# Swapping side chains on a minibinder for a y4mF family regulator

A phenylalanine lies among leucines and valines on the helices of our target, a y4mF family transcriptional regulator from Providencia, with lysines and glutamates nearby. None of the binders described here was made or assayed, so every structure and binding effect is a prediction.

Target sequence: MKIIEIQNQKNIPLSHYVGQLIRKARIQNGITGTELAKQVYLSQQQISRYERGQTGFQLDVLLRLLSALNMNESEMKAFFSHVVEQTEKLPEGIKAYSEDYFK

Starting minibinder, 74 residues: SIARVFFEIFIDIRRERIRSGSERASRLAHRLAYIMRHFFGGGNLDEEQYAELFNNDEITEEEIEAWFRRALAQ

That phenylalanine is the target's Phe80. The starting binder meets it with Phe6 and Ile9 from helix 1 and Phe39 from helix 2. Each mutant is built from, and compared with, the parent sequence, meaning the best design so far.

## 1. R27Q and F39Y

With R27Q and F39Y in helix 2, computed binding goes down. Gln27 loses the arginine's salt bridge to target Glu88. Phe39 rests against target Val18, Phe57, Leu62 and Phe80, whereas Tyr39 meets Leu14 and Phe57 and gives up a backbone hydrogen bond to target Leu59. A hydroxyl may suit this oily pocket poorly, though either swap could be responsible.

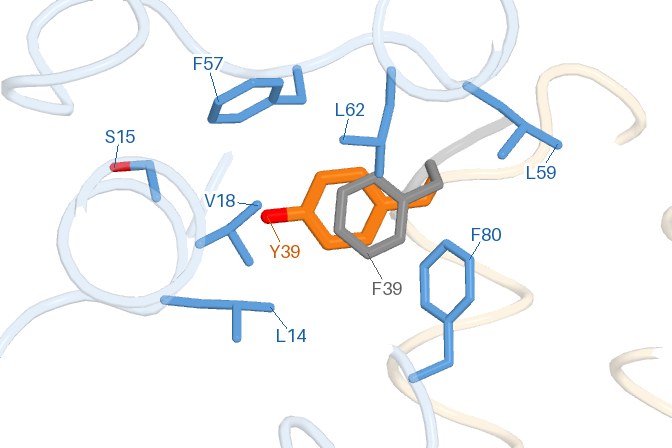
F39Y, with the old side chain gray, the new one orange, and target residues including Phe57, Leu62 and Phe80 blue. In every panel, a dashed line is a polar contact in that particular model; the text goes by what most predictions agree on, which may be fewer bonds.

## 2. S1Y, G41Q and E47H

S1Y, G41Q and E47H send computed binding sharply down. At the binder's tip, Tyr1 trades a hydrogen bond with target Glu73 for one with Met71. His47 in helix 3 reaches target Tyr101, while the loop's Gln41 finds no lasting partner. Binder Phe39 loses target Phe80, but these contacts hardly explain so large a drop.

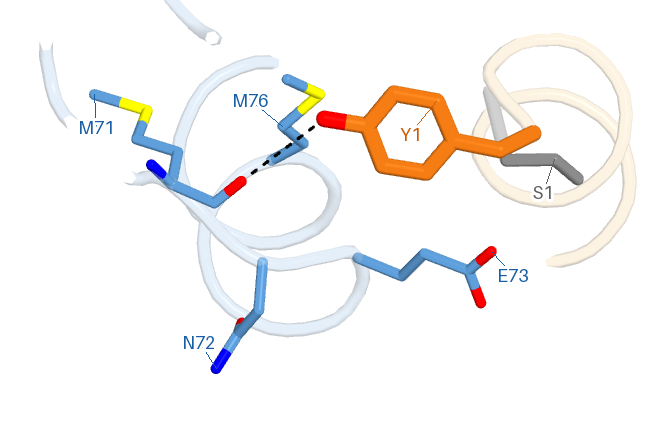
S1Y beside target Met71, Glu73 and Met76.

## 3. F6Y, H38F and F39M

Combining F6Y, H38F and F39M takes computed binding far down. Tyr6 still meets target Phe80, and Phe38 loses the histidine's hydrogen bond to target Ser15. Met39 keeps target Val18 and Leu62 but leaves Phe57 and Phe80. Lost packing between aromatic rings is a plausible cause, though it is not isolated here.

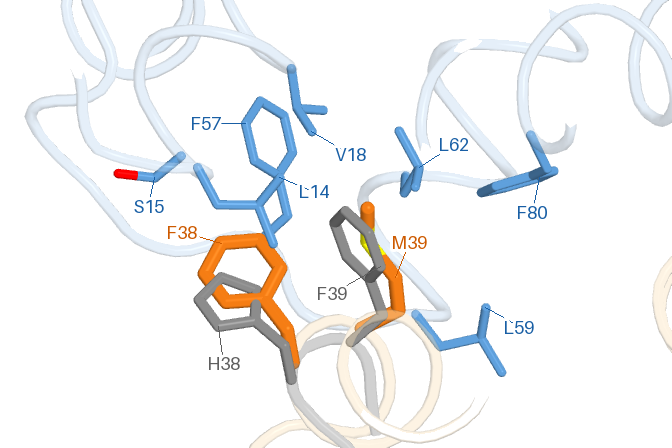
F39M and H38F near target Leu14, Ser15, Phe57 and Phe80.

## 4. R37H and H38D

After R37H and H38D in helix 2, computed binding is about the same. Position 37 has no stable contact before or after. Asp38 stays against target Leu14 without the hydrogen bond to Ser15, suggesting that this bond is dispensable.

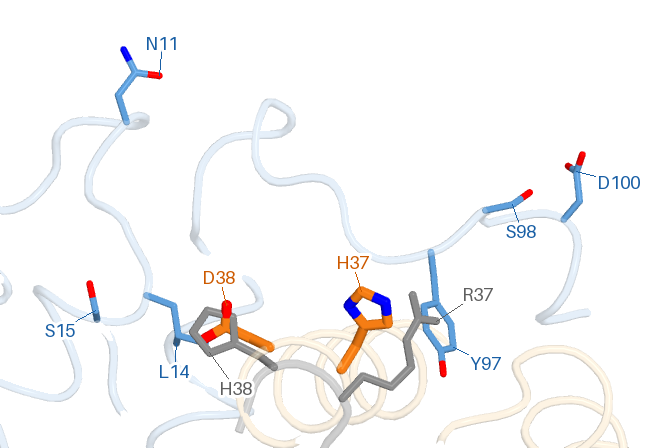
H38D and R37H with target Leu14, Ser15 and Tyr97.

## 5. E8D, I9A and L28E

For E8D, I9A and L28E, computed binding goes steeply down. In the parent sequence, Glu8 touches target Lys77, Ile9 covers target Lys77 and Phe80, and Leu28 meets target Val84 and Glu88. The mutant cannot be placed reliably, so its contacts are unknown. Alanine may leave a gap, and Glu28 may repel target Glu88.

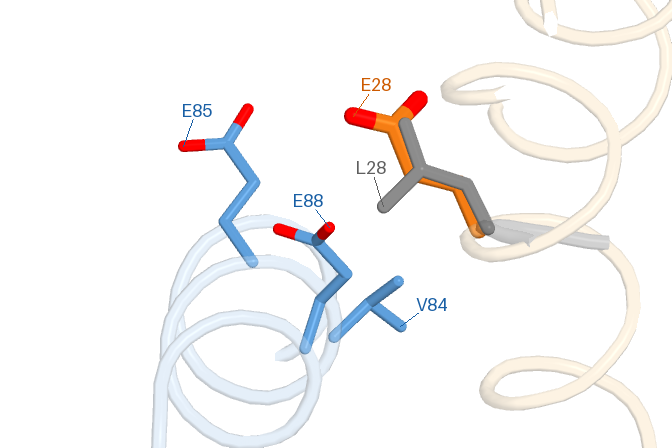
L28E laid onto the earlier design's pose, near target Val84, Glu85 and Glu88.

## 6. F6R and E8D

F6R and E8D in helix 1 bring computed binding down heavily, and no trustworthy arrangement emerges. Arginine puts a charge where a ring lay against target Phe80, probably a poor exchange. The shorter Asp8 might also reach target Lys77 less well, and since it appears in mutant 5 too, it remains a suspect.

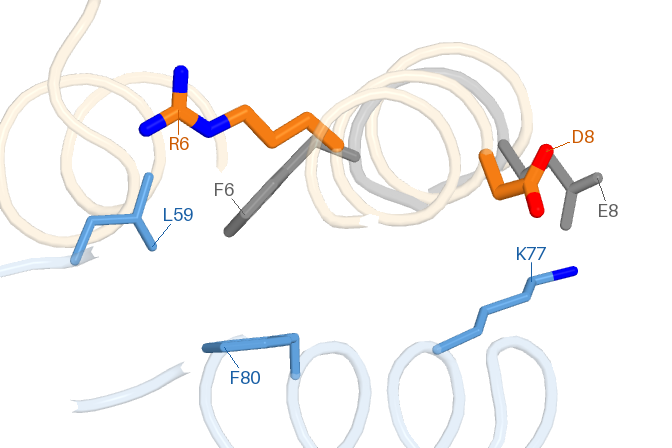
F6R and E8D superimposed on the earlier design's pose, with target Leu59, Lys77 and Phe80.

## 7. R4K, H38N and F40H

With R4K, H38N and F40H, computed binding goes down. The binder shifts position: Lys4 loses a faint contact with target Glu73, Asn38 leaves target Leu14 and Ser15, and His40 leaves target Leu59. A polar ring may be a poorer neighbor for that leucine than phenylalanine, but the shift blurs each swap's role.

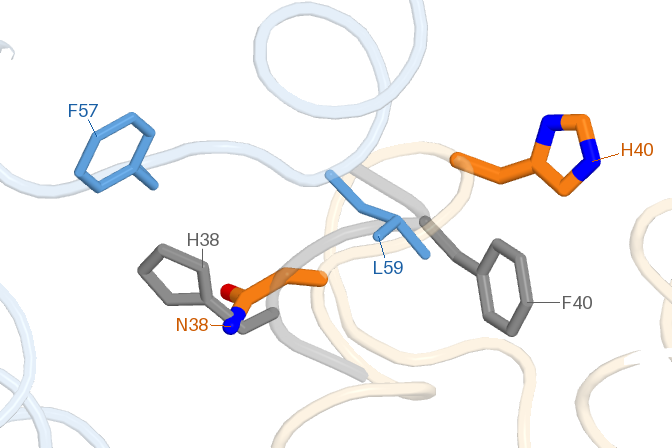
H38N and F40H by target Phe57 and Leu59, with the old binder laid onto the new pose.

## 8. I9V, D12N and R31N

I9V, D12N and R31N leave computed binding roughly level. The smaller Val9 keeps target Lys77 but misses Phe80, and neutral Asn12 drops the salt bridge to that lysine. In helix 2, Asn31 retains target Thr87 and adds a hydrogen bond to the backbone of Val84. The losses may be minor, or offset by this gain.

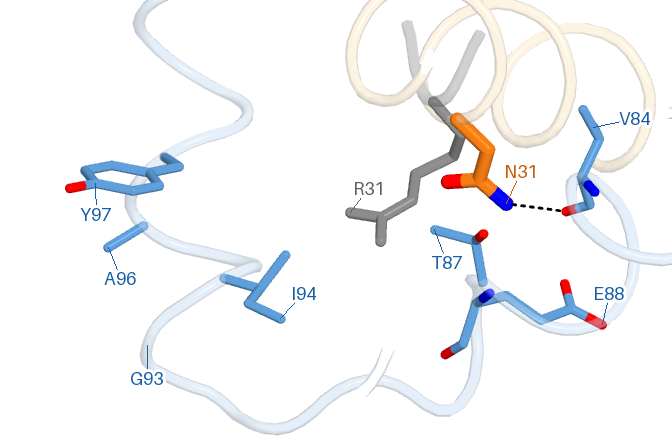
R31N alongside target Val84, Thr87 and Glu88.

## 9. R24Y, R37G and H38F

Under R24Y, R37G and H38F, all in helix 2, computed binding hardly moves. Position 24 only grazes the target with either side chain, and position 37 stays free. Phe38 leans on target Leu14, again suggesting that the histidine's hydrogen bond matters little.

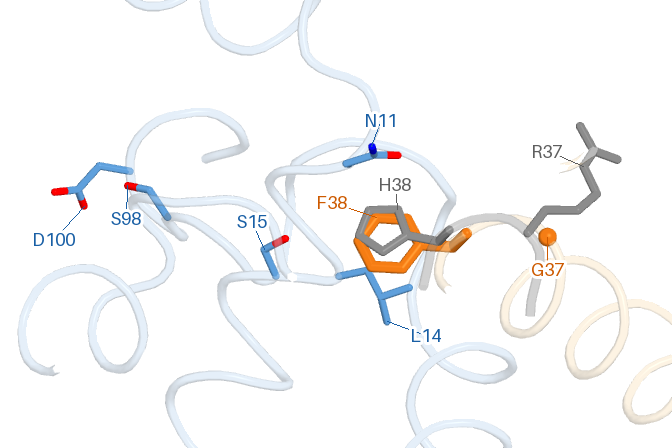
H38F and R37G near target Asn11, Leu14 and Ser15.

## 10. L32R and F40E

L32R and F40E drive computed binding far down. In the parent sequence, these helix 2 positions cover target Val84 and Leu59, respectively. The mutant's placement is too uncertain to read, but burying charges against hydrocarbon strips them of water, which is probably costly at either site.

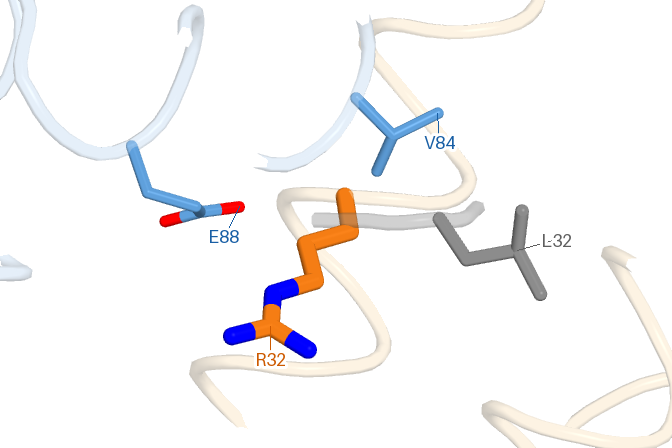
L32R with target Val84 and Glu88.

## 11. S1D, R31F and Y34F

With S1D, R31F and Y34F, computed binding holds about steady. Asp1 keeps its backbone hydrogen bond to target Glu73 but brings like charges together. Phe31 spreads over target Thr87, Glu88, Gly93 and Tyr97, while Phe34 moves from target Leu14 and Tyr97 to Thr87, Glu92 and Ala96. Broader contact need not improve a prediction.

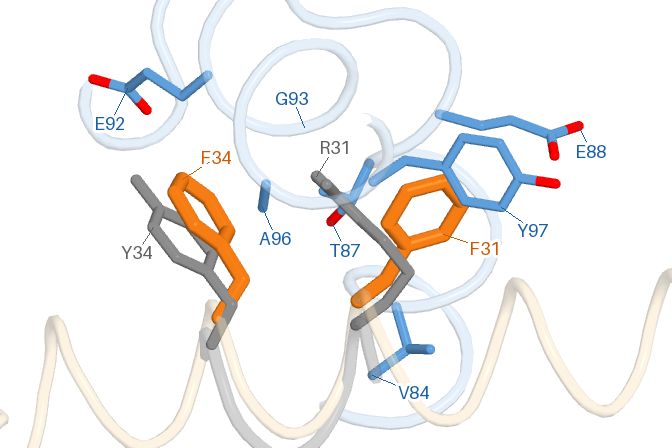
R31F and Y34F among target Thr87, Glu92, Ala96 and Tyr97.

## 12. G41L and E47N

G41L and E47N make little difference to computed binding. Leu41 in the loop stays unengaged, and Asn47 picks up target Tyr101. Binder Phe39 loses target Phe80 as in mutant 2, so that loss alone is unlikely to explain the earlier drop.

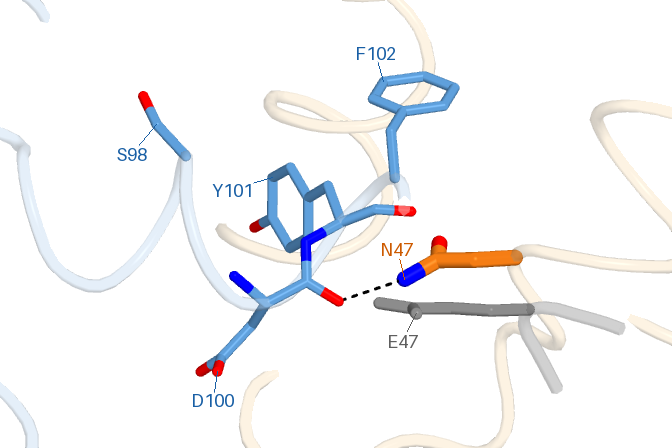
E47N next to target Tyr101 and Phe102.

## 13. I35V and N55R

With I35V and N55R, computed binding goes up. Val35 in helix 2, one carbon smaller than isoleucine, keeps target Val83 and Val84 but releases Leu14. Position 55 in helix 3 has no lasting contact either way. Elsewhere, binder Arg24 gains a salt bridge to target Glu85 and binder Tyr34 reaches target Thr87, while binder Leu28 loses its packing. Valine may let the helix settle differently, but neither swap is isolated. Both enter the parent sequence.

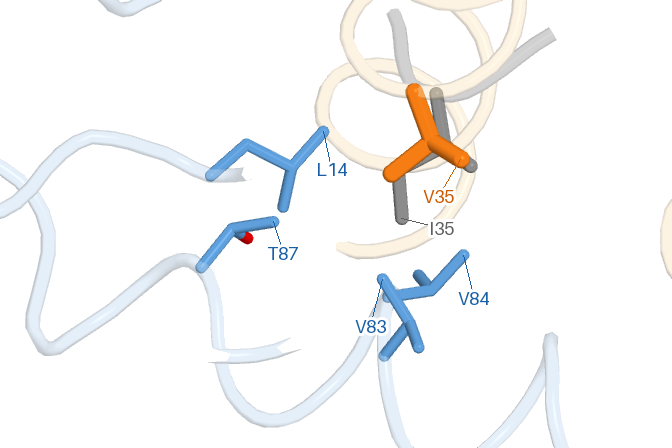
I35V beside target Leu14, Val83 and Val84.

## 14. I2L, Y34F and F39D

I2L, Y34F and F39D push computed binding sharply down. The binder moves, with Leu2 exchanging target Leu63 for Leu59, and Phe34 going from target Thr87 and Ile94 to Leu14 and Tyr101. Asp39 abandons target Leu62 and Phe80, while binder Phe40 takes up target Val18 and Leu62. The nonpolar pocket seems to reject a carboxylate.

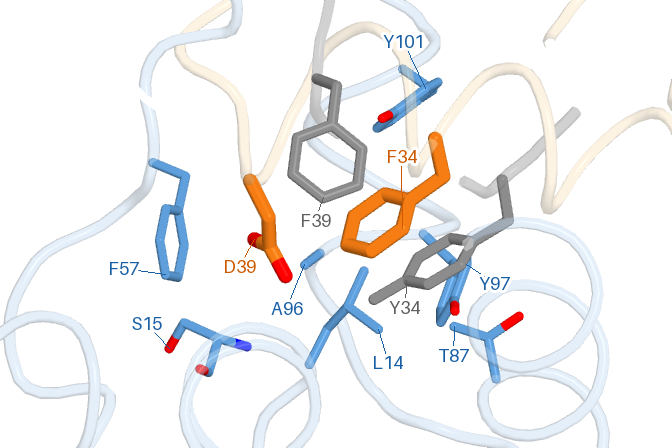
Y34F and F39D with target Leu14, Phe57 and Tyr101.

## 15. R4E and R31H

After R4E and R31H, computed binding is essentially unchanged. Position 4 in helix 1 merely brushes target Glu73, which may be why reversing its charge is tolerated. His31 keeps the arginine's partners, target Thr87 and Glu88, and adds Gly93.

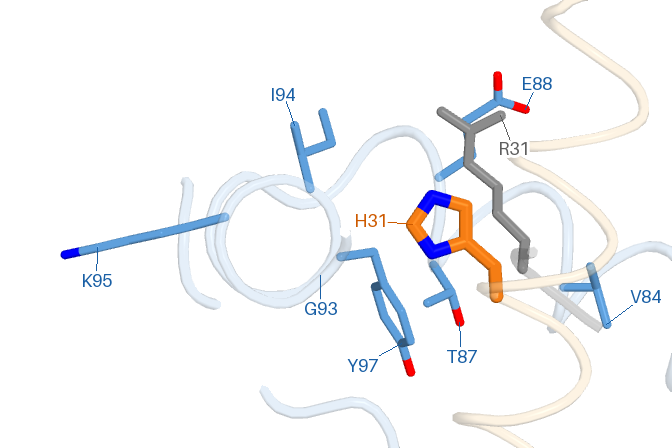
R31H near target Thr87, Glu88 and Gly93.

## 16. E8M, D12E and R24K

E8M, D12E and R24K keep computed binding about where it is. Met8 lies along target Lys77 as glutamate does, suggesting that charge is optional there, and Glu12 preserves the salt bridge to that lysine. Lys24 loses the bridge to target Glu85, perhaps balanced by a new one between binder Arg4 and target Glu73.

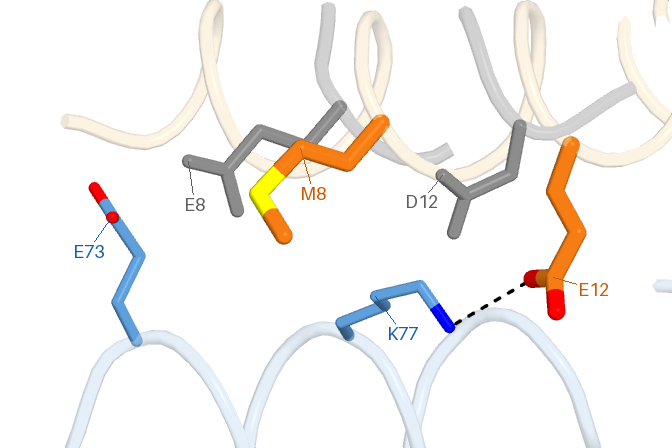
D12E and E8M by target Glu73 and Lys77.

## 17. R31G, F40L and R70G

R31G, F40L and R70G take computed binding up. Gly31 gives up the arginine's packing against target Thr87 and Glu88, Leu40 stays nonpolar but only skims target Leu59, and position 70 in helix 4 remains unengaged. Meanwhile, binder Leu28 regains target Val84, and binder Arg24 moves its salt bridge from target Glu85 to Glu88. Less bulk may help helix 2 seat itself, though the contacts single out no swap. All three join the parent sequence.

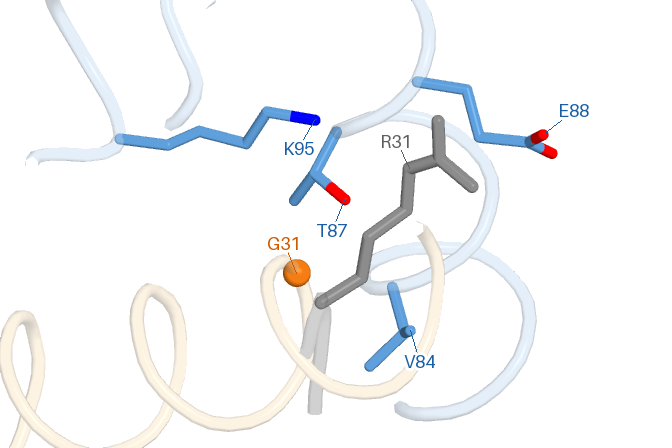
R31G alongside target Val84, Thr87 and Glu88.

## 18. R27Q, R37E and E47N

For R27Q, R37E and E47N, computed binding goes down. Gln27 forfeits the salt bridge to target Glu88, and Glu37 loses the hydrogen bond that Arg37 now donates to the backbone of target Lys95. A new hydrogen bond from Asn47 to target Tyr101 apparently cannot compensate. Both mutants carrying R27Q decline, which implicates that salt bridge without proving its role.

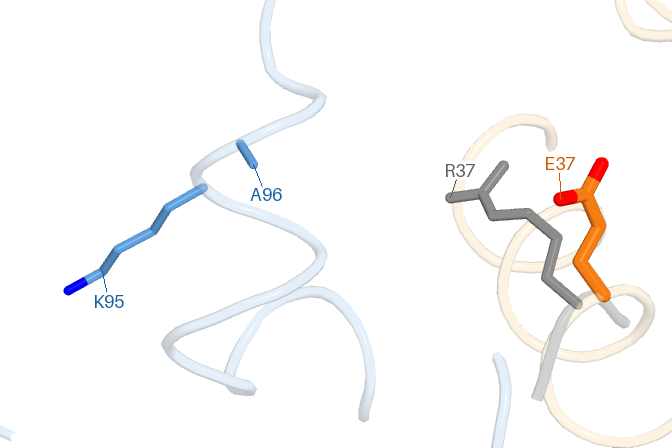
R37E with target Lys95 and Ala96.

## The resulting design

Mutant 17 is the best overall. It carries R31G, I35V, F40L, N55R and R70G, has a confidently modelled interface, and is predicted to bind better than the starting design.

Final sequence: SIARVFFEIFIDIRRERIRSGSERASRLAHGLAYVMRHFLGGGNLDEEQYAELFRNDEITEEEIEAWFRGALAQ

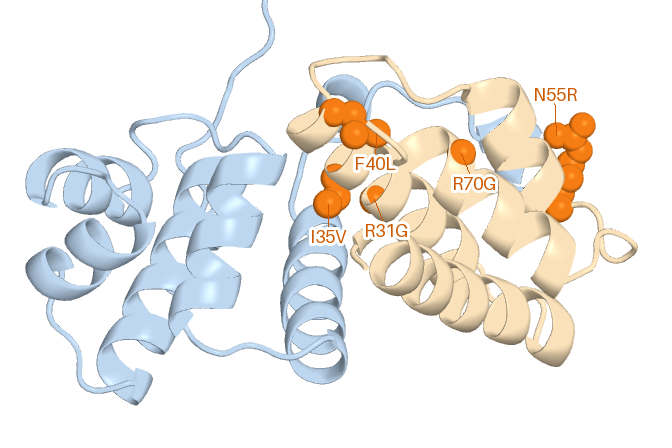
The whole final complex, with the target pale blue, the binder pale orange, and side chains that differ from the start as orange spheres.

## What this target wants

The predictions favor a nonpolar face spanning two binder helices. On helix 1, Ile2, Phe6 and Ile9 gather around target Phe80, with binder Val5 against target Met76. On helix 2, Leu28, Leu32 and the compact Val35 cover target Val84, and Phe39 sits among target Phe57, Leu59, Leu62 and Phe80. Every mutant replacing Phe39 fares worse, although swaps always come in groups, so preferences at single positions remain inferences.

At the rim, the models favor binder Arg27 opposite target Glu88, and possibly binder Arg37 near the backbone of target Lys95. Helix 3 also rests against target Tyr101 and Phe102. Binder positions 12, 24, 31 and 38 accept varied side chains.

The predictions argue against charges at binder positions 6, 28, 32, 39 and 40, and against trimming position 9 to alanine. They favor keeping that core hydrophobic, with phenylalanine at 39, room for smaller side chains at 35 and 40, and a positive charge facing target Glu88.